A tryptophan sits at the heart of this site, flanked by other aromatic residues and by acidic loops. The target is an HNH endonuclease signature motif containing protein from Enterobacteriaceae, possibly one domain of it, and the binder is an antibody Fv, numbered sequentially along VH and VL. All structures and binding effects here are computed predictions, not measurements.

Target: MTKTQIELEEVRDRLTICSGYEWEIYPKNNRYIVSEYGEIYTTIGKGRILKPSVMKSGYIRYNLENGHEYIHRIVSFTFWGDQTEDGLEVDHIDRNKSNNHYTNLRWVTRKENCNNRGRRSKK

Starting design: VH: EVQLVESGGGLVQPGGSLRLSCAASGFSIKDEIMSWVRQAPGKGLEWVSVIWADGSTDYADSVKGRFTISRHNSKNTLYLQMNSLRAEDTAVYYCARLNPPRTVWGQGTTVTVSS VL: DIVMTQSPSFLSASVGDRVTITCRASQGINKYLAWYQQKPGKAPKLLIYAASNLASGVPSRFSGSGSGTEFTLTISSLQPEDFATYYCQQLTPDYPPTFGQGTKLEIK

In silico complex, binder last:
Amino acid sequence: MTKTQIELEEVRDRLTICSGYEWEIYPKNNRYIVSEYGEIYTTIGKGRILKPSVMKSGYIRYNLENGHEYIHRIVSFTFWGDQTEDGLEVDHIDRNKSNNHYTNLRWVTRKENCNNRGRRSKK
Amino acid sequence: EVQLVESGGGLVQPGGSLRLSCAASGFSIKDEIMSWVRQAPGKGLEWVSVIWADGSTDYADSVKGRFTISRHNSKNTLYLQMNSLRAEDTAVYYCARLNPPRTVWGQGTTVTVSS
Amino acid sequence: DIVMTQSPSFLSASVGDRVTITCRASQGINKYLAWYQQKPGKAPKLLIYAASNLASGVPSRFSGSGSGTEFTLTISSLQPEDFATYYCQQLTPDYPPTFGQGTKLEIK
């Protein structure tokens, strides 16, 4: 049974209030709600927080209704929008594959992975 | 409700100092990218400063060396320390979370630098 | 810093008109582009993010397009409440978030 948009927004808002950080409805499948940290809440059934799989590569993956997907791609699509039309991949800015906060993720080409483009002034 | 509320603006003489505060509610600023953006009377939006998720900072050239952005995570508050103020710093100062899909802006606080 | 340039700086139009505002980036920013509407005395309001995604609560007459360095905001049928100043803003990760100079949309 599919929840209405209003019901989904109410769940999202309750998750945000309870956690103290942002949750957003996953644009590719509104049965899932994604936190800025890379947690996934399924609205299917009674609802629950999903458990991820940590791959040997260090990437974190979820088994969603429509197949396997990496959390860094889910978070980037949700918070940064879809850049896949331009052939881009998602990169971890700090190179820590377990840090899937949306501020640590960027859409890049493979060439851009080695590029120091637009570095912050001095850190 | 997600909200940012600025305070600390006012009238100050050239060469003076002010500290702006921005209280956040409804979300934690701890790991966010937070910015100060200003708007002089009748002018456009000008980015002033950013604090990145890792705590590093950047400044517009016009304020570098005079302004300092910081945050206090347990108070959930962003600050802008403004020193050596000049007349051209006169503006409404907004604190903001500019990253999509939902941006958050404060109402702004007015800083007037005049003798 | 990535320089954002808008055109036109001023636009005069009538209710019902189709209007287009353009924004150019000094370097490629993929689709890391937002559009804002600002009315006098108010904070800016997000209209479009990721170049083409309509923000929540924004009427469907607003649309955005572009990628790389060239971007457009289109209002398909101008309404009285759309008279405001519009800003583009890039938010490319690791780059300070810079704004275009603005486009003031006035009643003809």

Binder residues are marked VH or VL; all others, including that central Trp80, belong to the target. Each trial is compared with the best design so far.

Q: What does VH S56G + VL P93I do? VH Ser56 lies against Lys123, and VL Pro93 against Trp80 and Arg106.

A: The variant is a far poorer predicted binder, with no reliable placement on the target. Both replacements may loosen their loops, but their effects cannot be separated. The starting design stays.

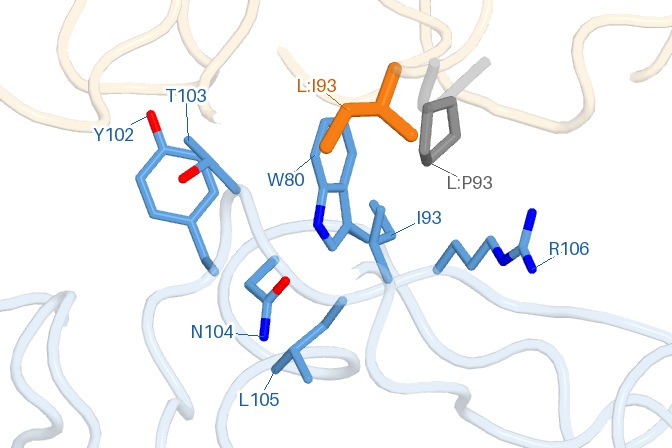
VL P93I near Trp80, Ile93 and Arg106, with the old side chain gray, the new one orange and target residues blue. Dashes in these pictures mark polar contacts in a single prediction; only those that persist from model to model count as bonds in the text.

Q: How does VH G26S fare? VH Gly26, in CDR-H1, only grazes Thr16.

A: Predicted binding is about unchanged, and the replacement is not kept. The serine finds no lasting partner, though VH Arg102 gains a salt bridge to Glu24. This position seems peripheral.

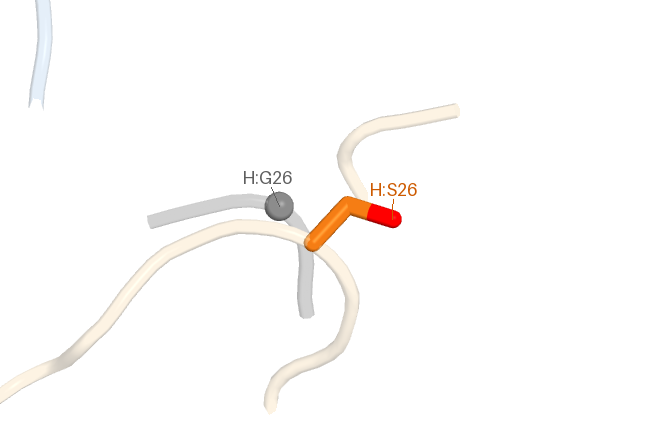
VH G26S, with no target residue close enough to draw.

Q: What follows from VH E32M? VH Glu32 rests on Tyr102 and hydrogen-bonds to it, close to the like charge of Glu36.

A: This is expected to be a weaker binder and is set aside. Its position on the target is uncertain. Methionine cannot match the carboxylate's hydrogen bond, which may be worth more than relief from repulsion.

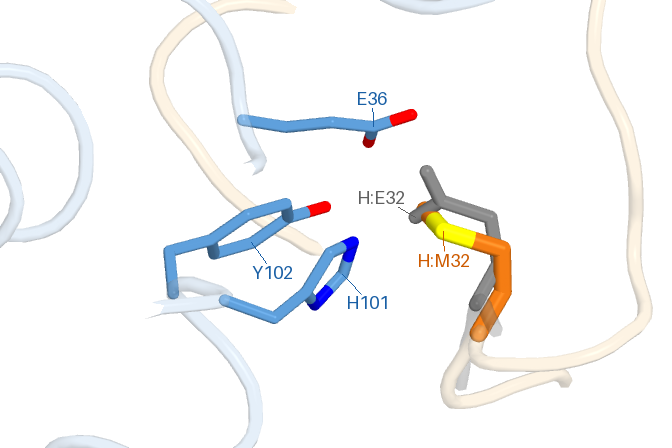
VH E32M beside Glu36, His101 and Tyr102.

Q: What about VH S28N + VL K31N? VH Ser28 shares a backbone hydrogen bond with Gly20. VL Lys31 has a backbone hydrogen bond with Gln83 and a salt bridge with Glu85.

A: The pair makes a much poorer predicted binder, without a dependable pose, and is dropped. Losing a positive charge beside an acidic loop is a plausible cause, though the VH replacement may contribute.

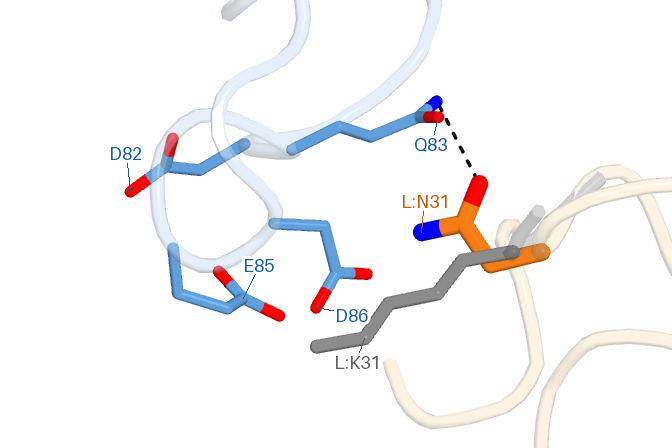
VL K31N near Asp82, Gln83, Glu85 and Asp86.

Q: How does VH A53E + D58T turn out? In CDR-H2, VH Ala53 brushes Thr103 and VH Asp58 hydrogen-bonds to Ser121.

A: A far weaker binder is expected, so the starting design stands. No convincing complex emerges. Glutamate may be too large near Thr103, or the aspartate may be missed beside the target's basic tail.

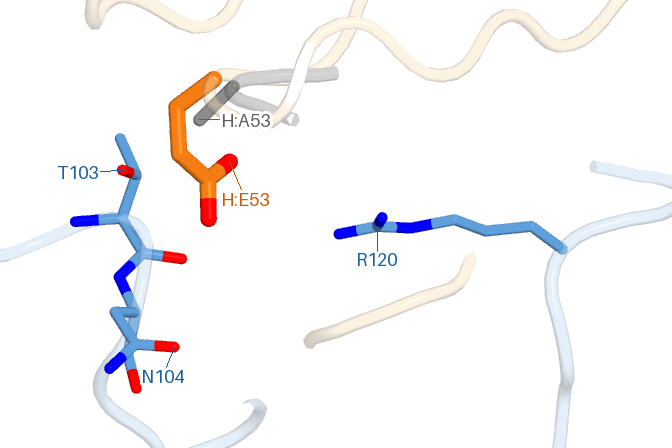
VH A53E laid onto the earlier pose, near Thr103, Asn104 and Arg120.

Q: What happens with VH P101L? This CDR-H3 proline lies against Glu24 and Phe79.

A: The result is a better predicted binder and becomes the best design so far. Leucine touches the same residues, and VH Pro100 now reaches Tyr102, while VL Lys31 loses its hydrogen bond to Gln83 and VL Pro93 leaves Trp80. Leucine may cover Phe79 more fully or let the loop settle differently.

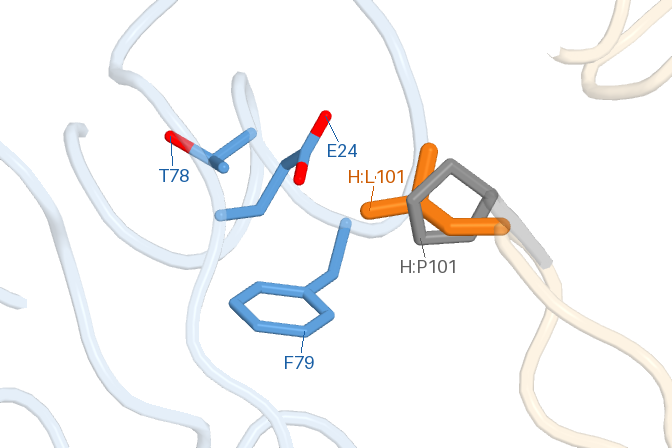
VH P101L against Glu24, Thr78 and Phe79.

Q: What is the effect of VH N99Y? VH Asn99, in the same loop, rests on Tyr102.

A: It gives a poorer predicted binder and is not kept. Tyrosine touches Phe79 as well as Tyr102, and VL Pro93 returns to Trp80, but VH Pro100 loses Tyr102. The large ring may crowd its neighbor.

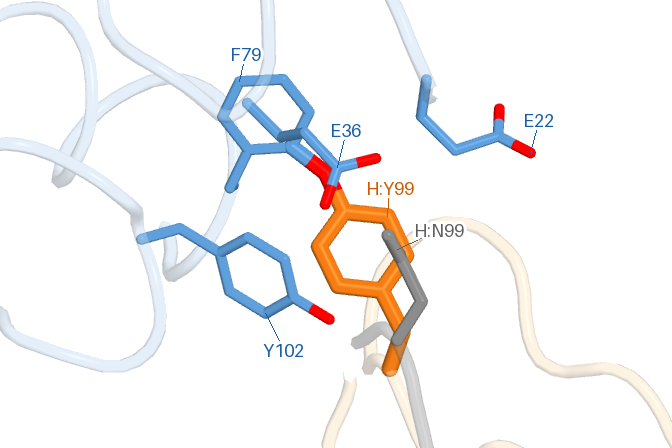
VH N99Y among Glu22, Glu36, Phe79 and Tyr102.

Q: How does VL K31M fare? VL Lys31 now lies along Gln83 and forms salt bridges with Glu85 and Asp86.

A: The variant is expected to be a much weaker binder, so lysine stays. Methionine contacts Trp80 and Gln83, but the salt bridges go, and VL Asn30 slips off Leu88. Similar length apparently cannot make up for the missing charge.

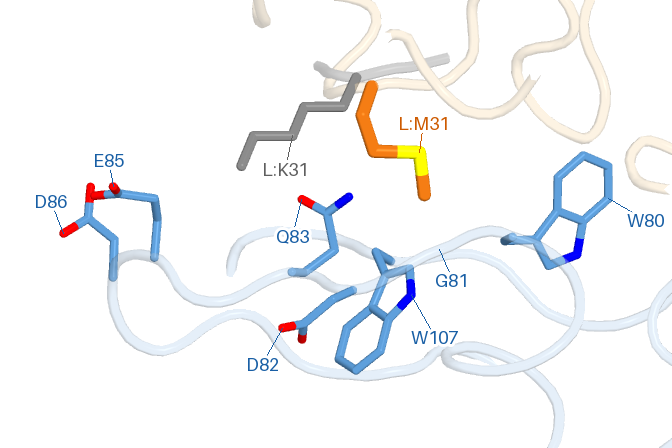
VL K31M near Trp80, Gln83, Glu85 and Asp86.

Q: What comes of VH N99W + R102N? VH Asn99 contacts Tyr102, while VH Arg102 only skims Glu22 in this design.

A: This far poorer predicted binder has no trustworthy pose and is discarded. Tryptophan could crowd the loop, and losing arginine removes a positive charge near the target's glutamates. Either could be responsible.

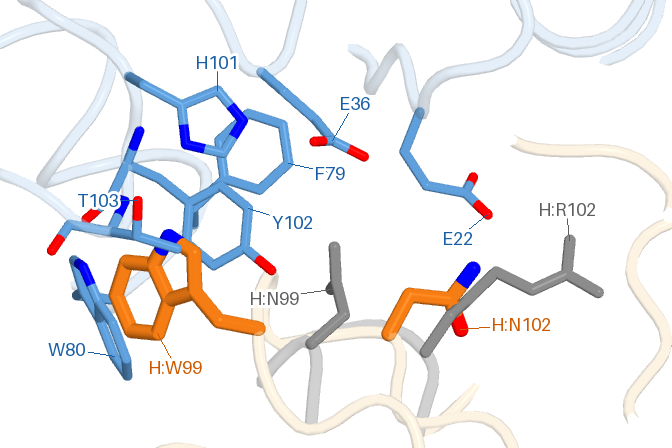
VH N99W + R102N laid onto the earlier pose, near Glu22, Glu36, Phe79 and Tyr102.

Q: What does VH I33F + N99D do? VH Ile33 sits against Thr103, and VH Asn99 against Tyr102.

A: Together they are expected to make a far weaker binder, and neither is kept. The binding arrangement is unresolved. Aspartate may be repelled by Glu22 and Glu36, and phenylalanine may not fit the isoleucine's space.

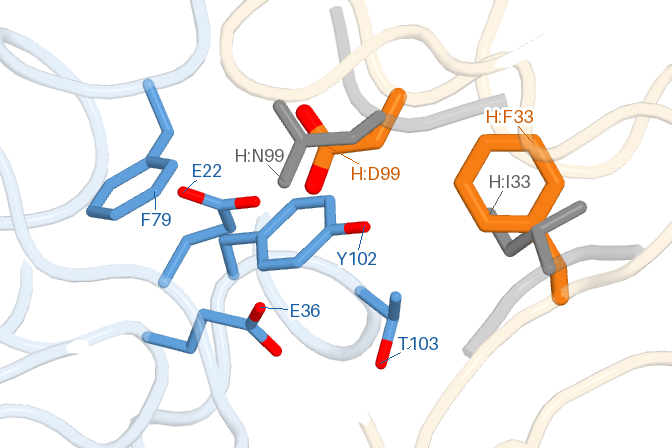
VH I33F + N99D laid onto the earlier pose, near Glu22, Glu36, Tyr102 and Thr103.

Q: What about VL K31N alone? The lysine contacts Gln83 and pairs with Glu85 and Asp86.

A: It is a poorer predicted binder and is left behind. Asparagine touches Gln83 and hydrogen-bonds to it, but the salt bridges disappear, as does the contact of VL Asn30 with Leu88. A neutral polar group seems an incomplete substitute.

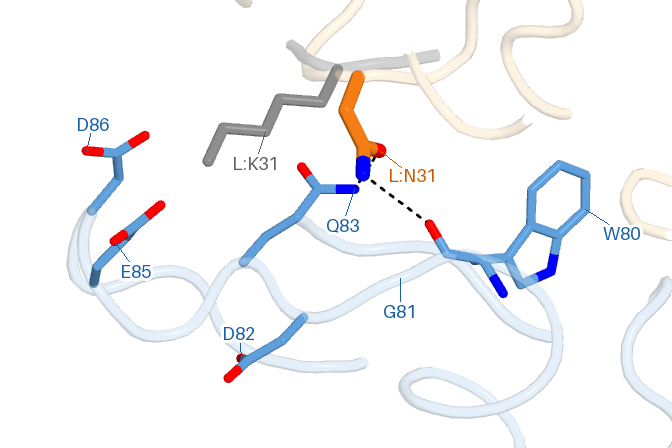
VL K31N beside Gln83, Glu85 and Asp86.

Q: How does VL K31D turn out? It replaces the same lysine, the partner of Gln83, Glu85 and Asp86.

A: A much weaker binder is expected, with no settled placement, and lysine remains. Aspartate would face acidic side chains. Every replacement tried here fits the inference that this loop prefers a positive charge.

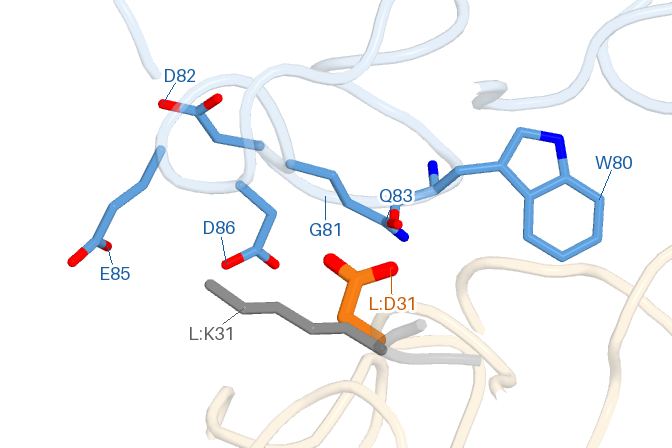
VL K31D laid onto the earlier pose, near Asp82, Gln83, Glu85 and Asp86.

Q: What follows from VH A53G + N99H? VH Ala53 now rests on Thr103, and VH Asn99 on Tyr102.

A: The pair is expected to be a stronger binder, and both replacements are carried forward. Histidine contacts Glu22, Phe79 and Tyr102 and hydrogen-bonds to Glu36, while glycine hardly reaches Thr103. VL Asp94 gains contact with Arg120, and VL Lys31 no longer lies along Gln83. A compact ring that donates a hydrogen bond may suit this aromatic, acidic pocket better than a larger ring or an acid, but the glycine's share is unknown.

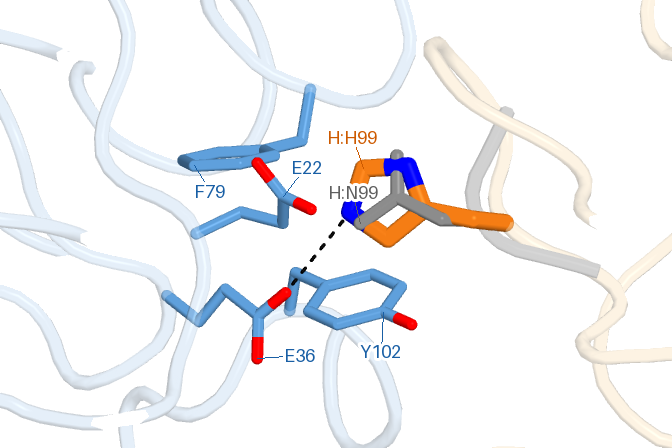
VH N99H among Glu22, Glu36, Phe79 and Tyr102.

Q: What happens with VH P100L? VH Pro100 nestles against Phe79, Trp80 and Tyr102.

A: The variant is a far poorer predicted binder, so proline stays. Leucine keeps only Phe79. Further away, VH Asp31 loses its packing against Tyr37, VH Trp52 leaves Arg120, and VH Asp58 loses a salt bridge to Lys123. Proline's compact, rigid ring probably both fits the aromatic cluster and shapes CDR-H3.

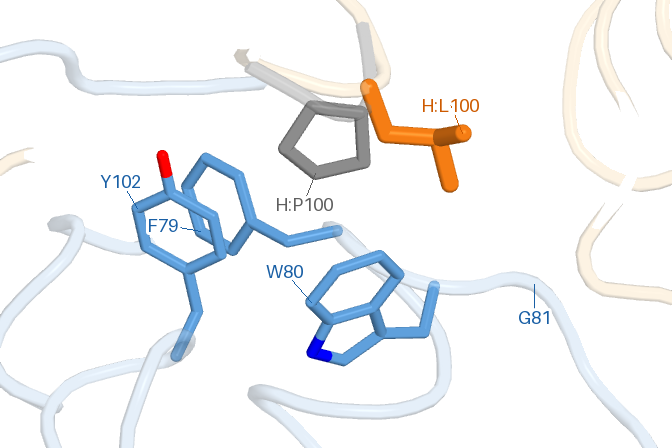
VH P100L near Phe79, Trp80 and Tyr102.

Q: What is the effect of VL N30H? VL Asn30, in CDR-L1, touches Leu88 and hydrogen-bonds to the backbone of Trp107.

A: This is a better predicted binder and becomes the best design so far. Histidine keeps Leu88 and trades the backbone bond for one to Glu112. VL Lys31 regains its contacts with Gln83, and VL Pro93 meets Ile93. VH Asp58 loses its salt bridge to Lys123, and VL Asp94 its packing on Ile93 and Arg120. The ring may be well sized to span Leu88 and Glu112.

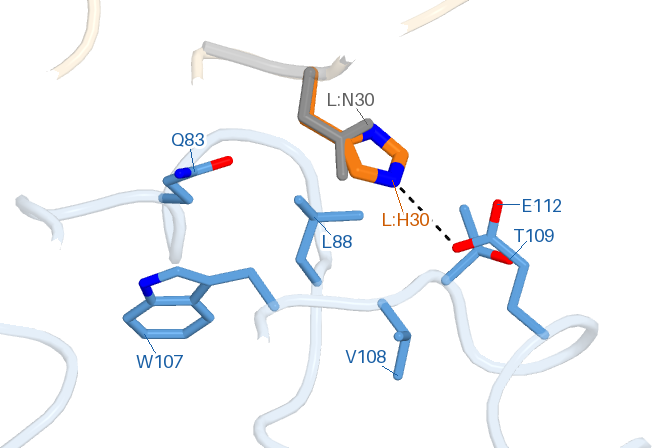
VL N30H near Leu88, Trp107 and Glu112.

Q: How does VH D58K + VL Y32D fare? VH Asp58 only grazes Arg119. VL Tyr32 lies against Trp80 and Trp107 and hydrogen-bonds to the latter's backbone.

A: The combination is expected to be a weaker binder and is dropped. The new lysine brushes Arg120, the new aspartate scarcely reaches Trp80 and Gln83, and VL Lys31 lets go of Gln83. Lost aromatic packing is a likely cause, though a lysine beside arginines may add to it.

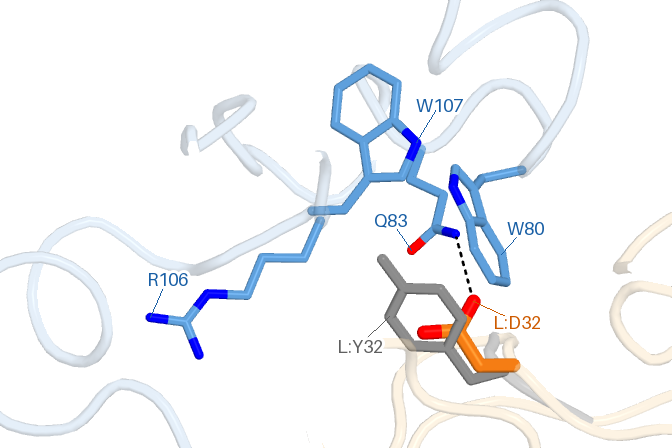
VL Y32D near Trp80, Gln83, Arg106 and Trp107.

Q: What does VL H30Y do? The histidine contacts Leu88 and hydrogen-bonds to Glu112.

A: Tyrosine yields a poorer predicted binder, so histidine stays. It keeps both contacts and adds Thr109, and VL Asp94 gains a salt bridge to Arg120. However, VL Pro93 loses Trp80, Ile93 and a backbone hydrogen bond with Arg120. The longer side chain may shift VL at the expense of CDR-L3.

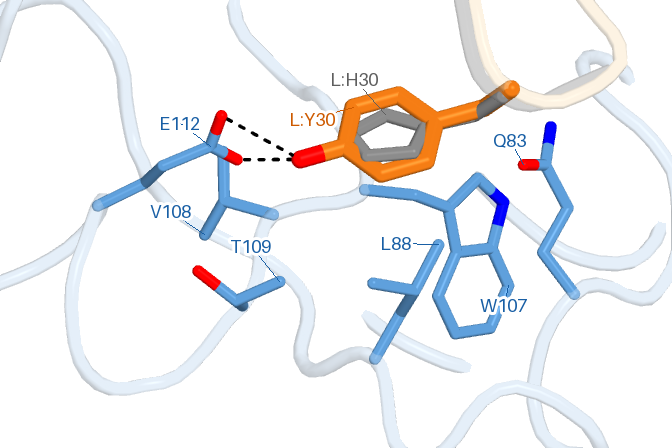
VL H30Y near Leu88, Thr109 and Glu112.

The best design overall carries VH A53G + N99H + P101L and VL N30H. It is a far better predicted binder than the starting design, and its interface is modelled with confidence.

Final design: VH: EVQLVESGGGLVQPGGSLRLSCAASGFSIKDEIMSWVRQAPGKGLEWVSVIWGDGSTDYADSVKGRFTISRHNSKNTLYLQMNSLRAEDTAVYYCARLHPLRTVWGQGTTVTVSS VL: DIVMTQSPSFLSASVGDRVTITCRASQGIHKYLAWYQQKPGKAPKLLIYAASNLASGVPSRFSGSGSGTEFTLTISSLQPEDFATYYCQQLTPDYPPTFGQGTKLEIK

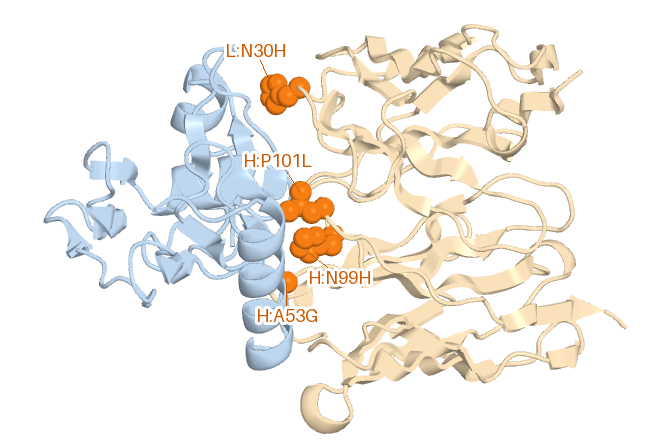
The whole final complex, with the target pale blue, the binder pale orange and side chains that differ from the start as orange spheres.

The predictions favor a close fit to the aromatic cluster of Phe79, Trp80 and Tyr102, with proline at VH position 100 and leucine at 101. They also favor keeping VL Tyr32 against Trp80 and Trp107, and VL Pro93 against Trp80 and Arg106, though neither was replaced alone.

Around that cluster, they favor compact hydrogen-bond donors facing the target's glutamates: VL His30 at Glu112, and VH His99 at Glu36, the latter tested only with VH Gly53. VH Glu32 is preferred to methionine beside Tyr102, and VH Arg97 and Arg102 supply positive charge near Glu22 and Glu24. Lysine is favored at VL position 31 by the acidic loop, although the final model shows it holding Gln83 without the earlier salt bridges.

The predictions argue against removing or reversing that lysine's charge, replacing VH Pro100 with leucine, and placing larger rings at VH position 99 or VL position 30, where added contacts come with losses elsewhere.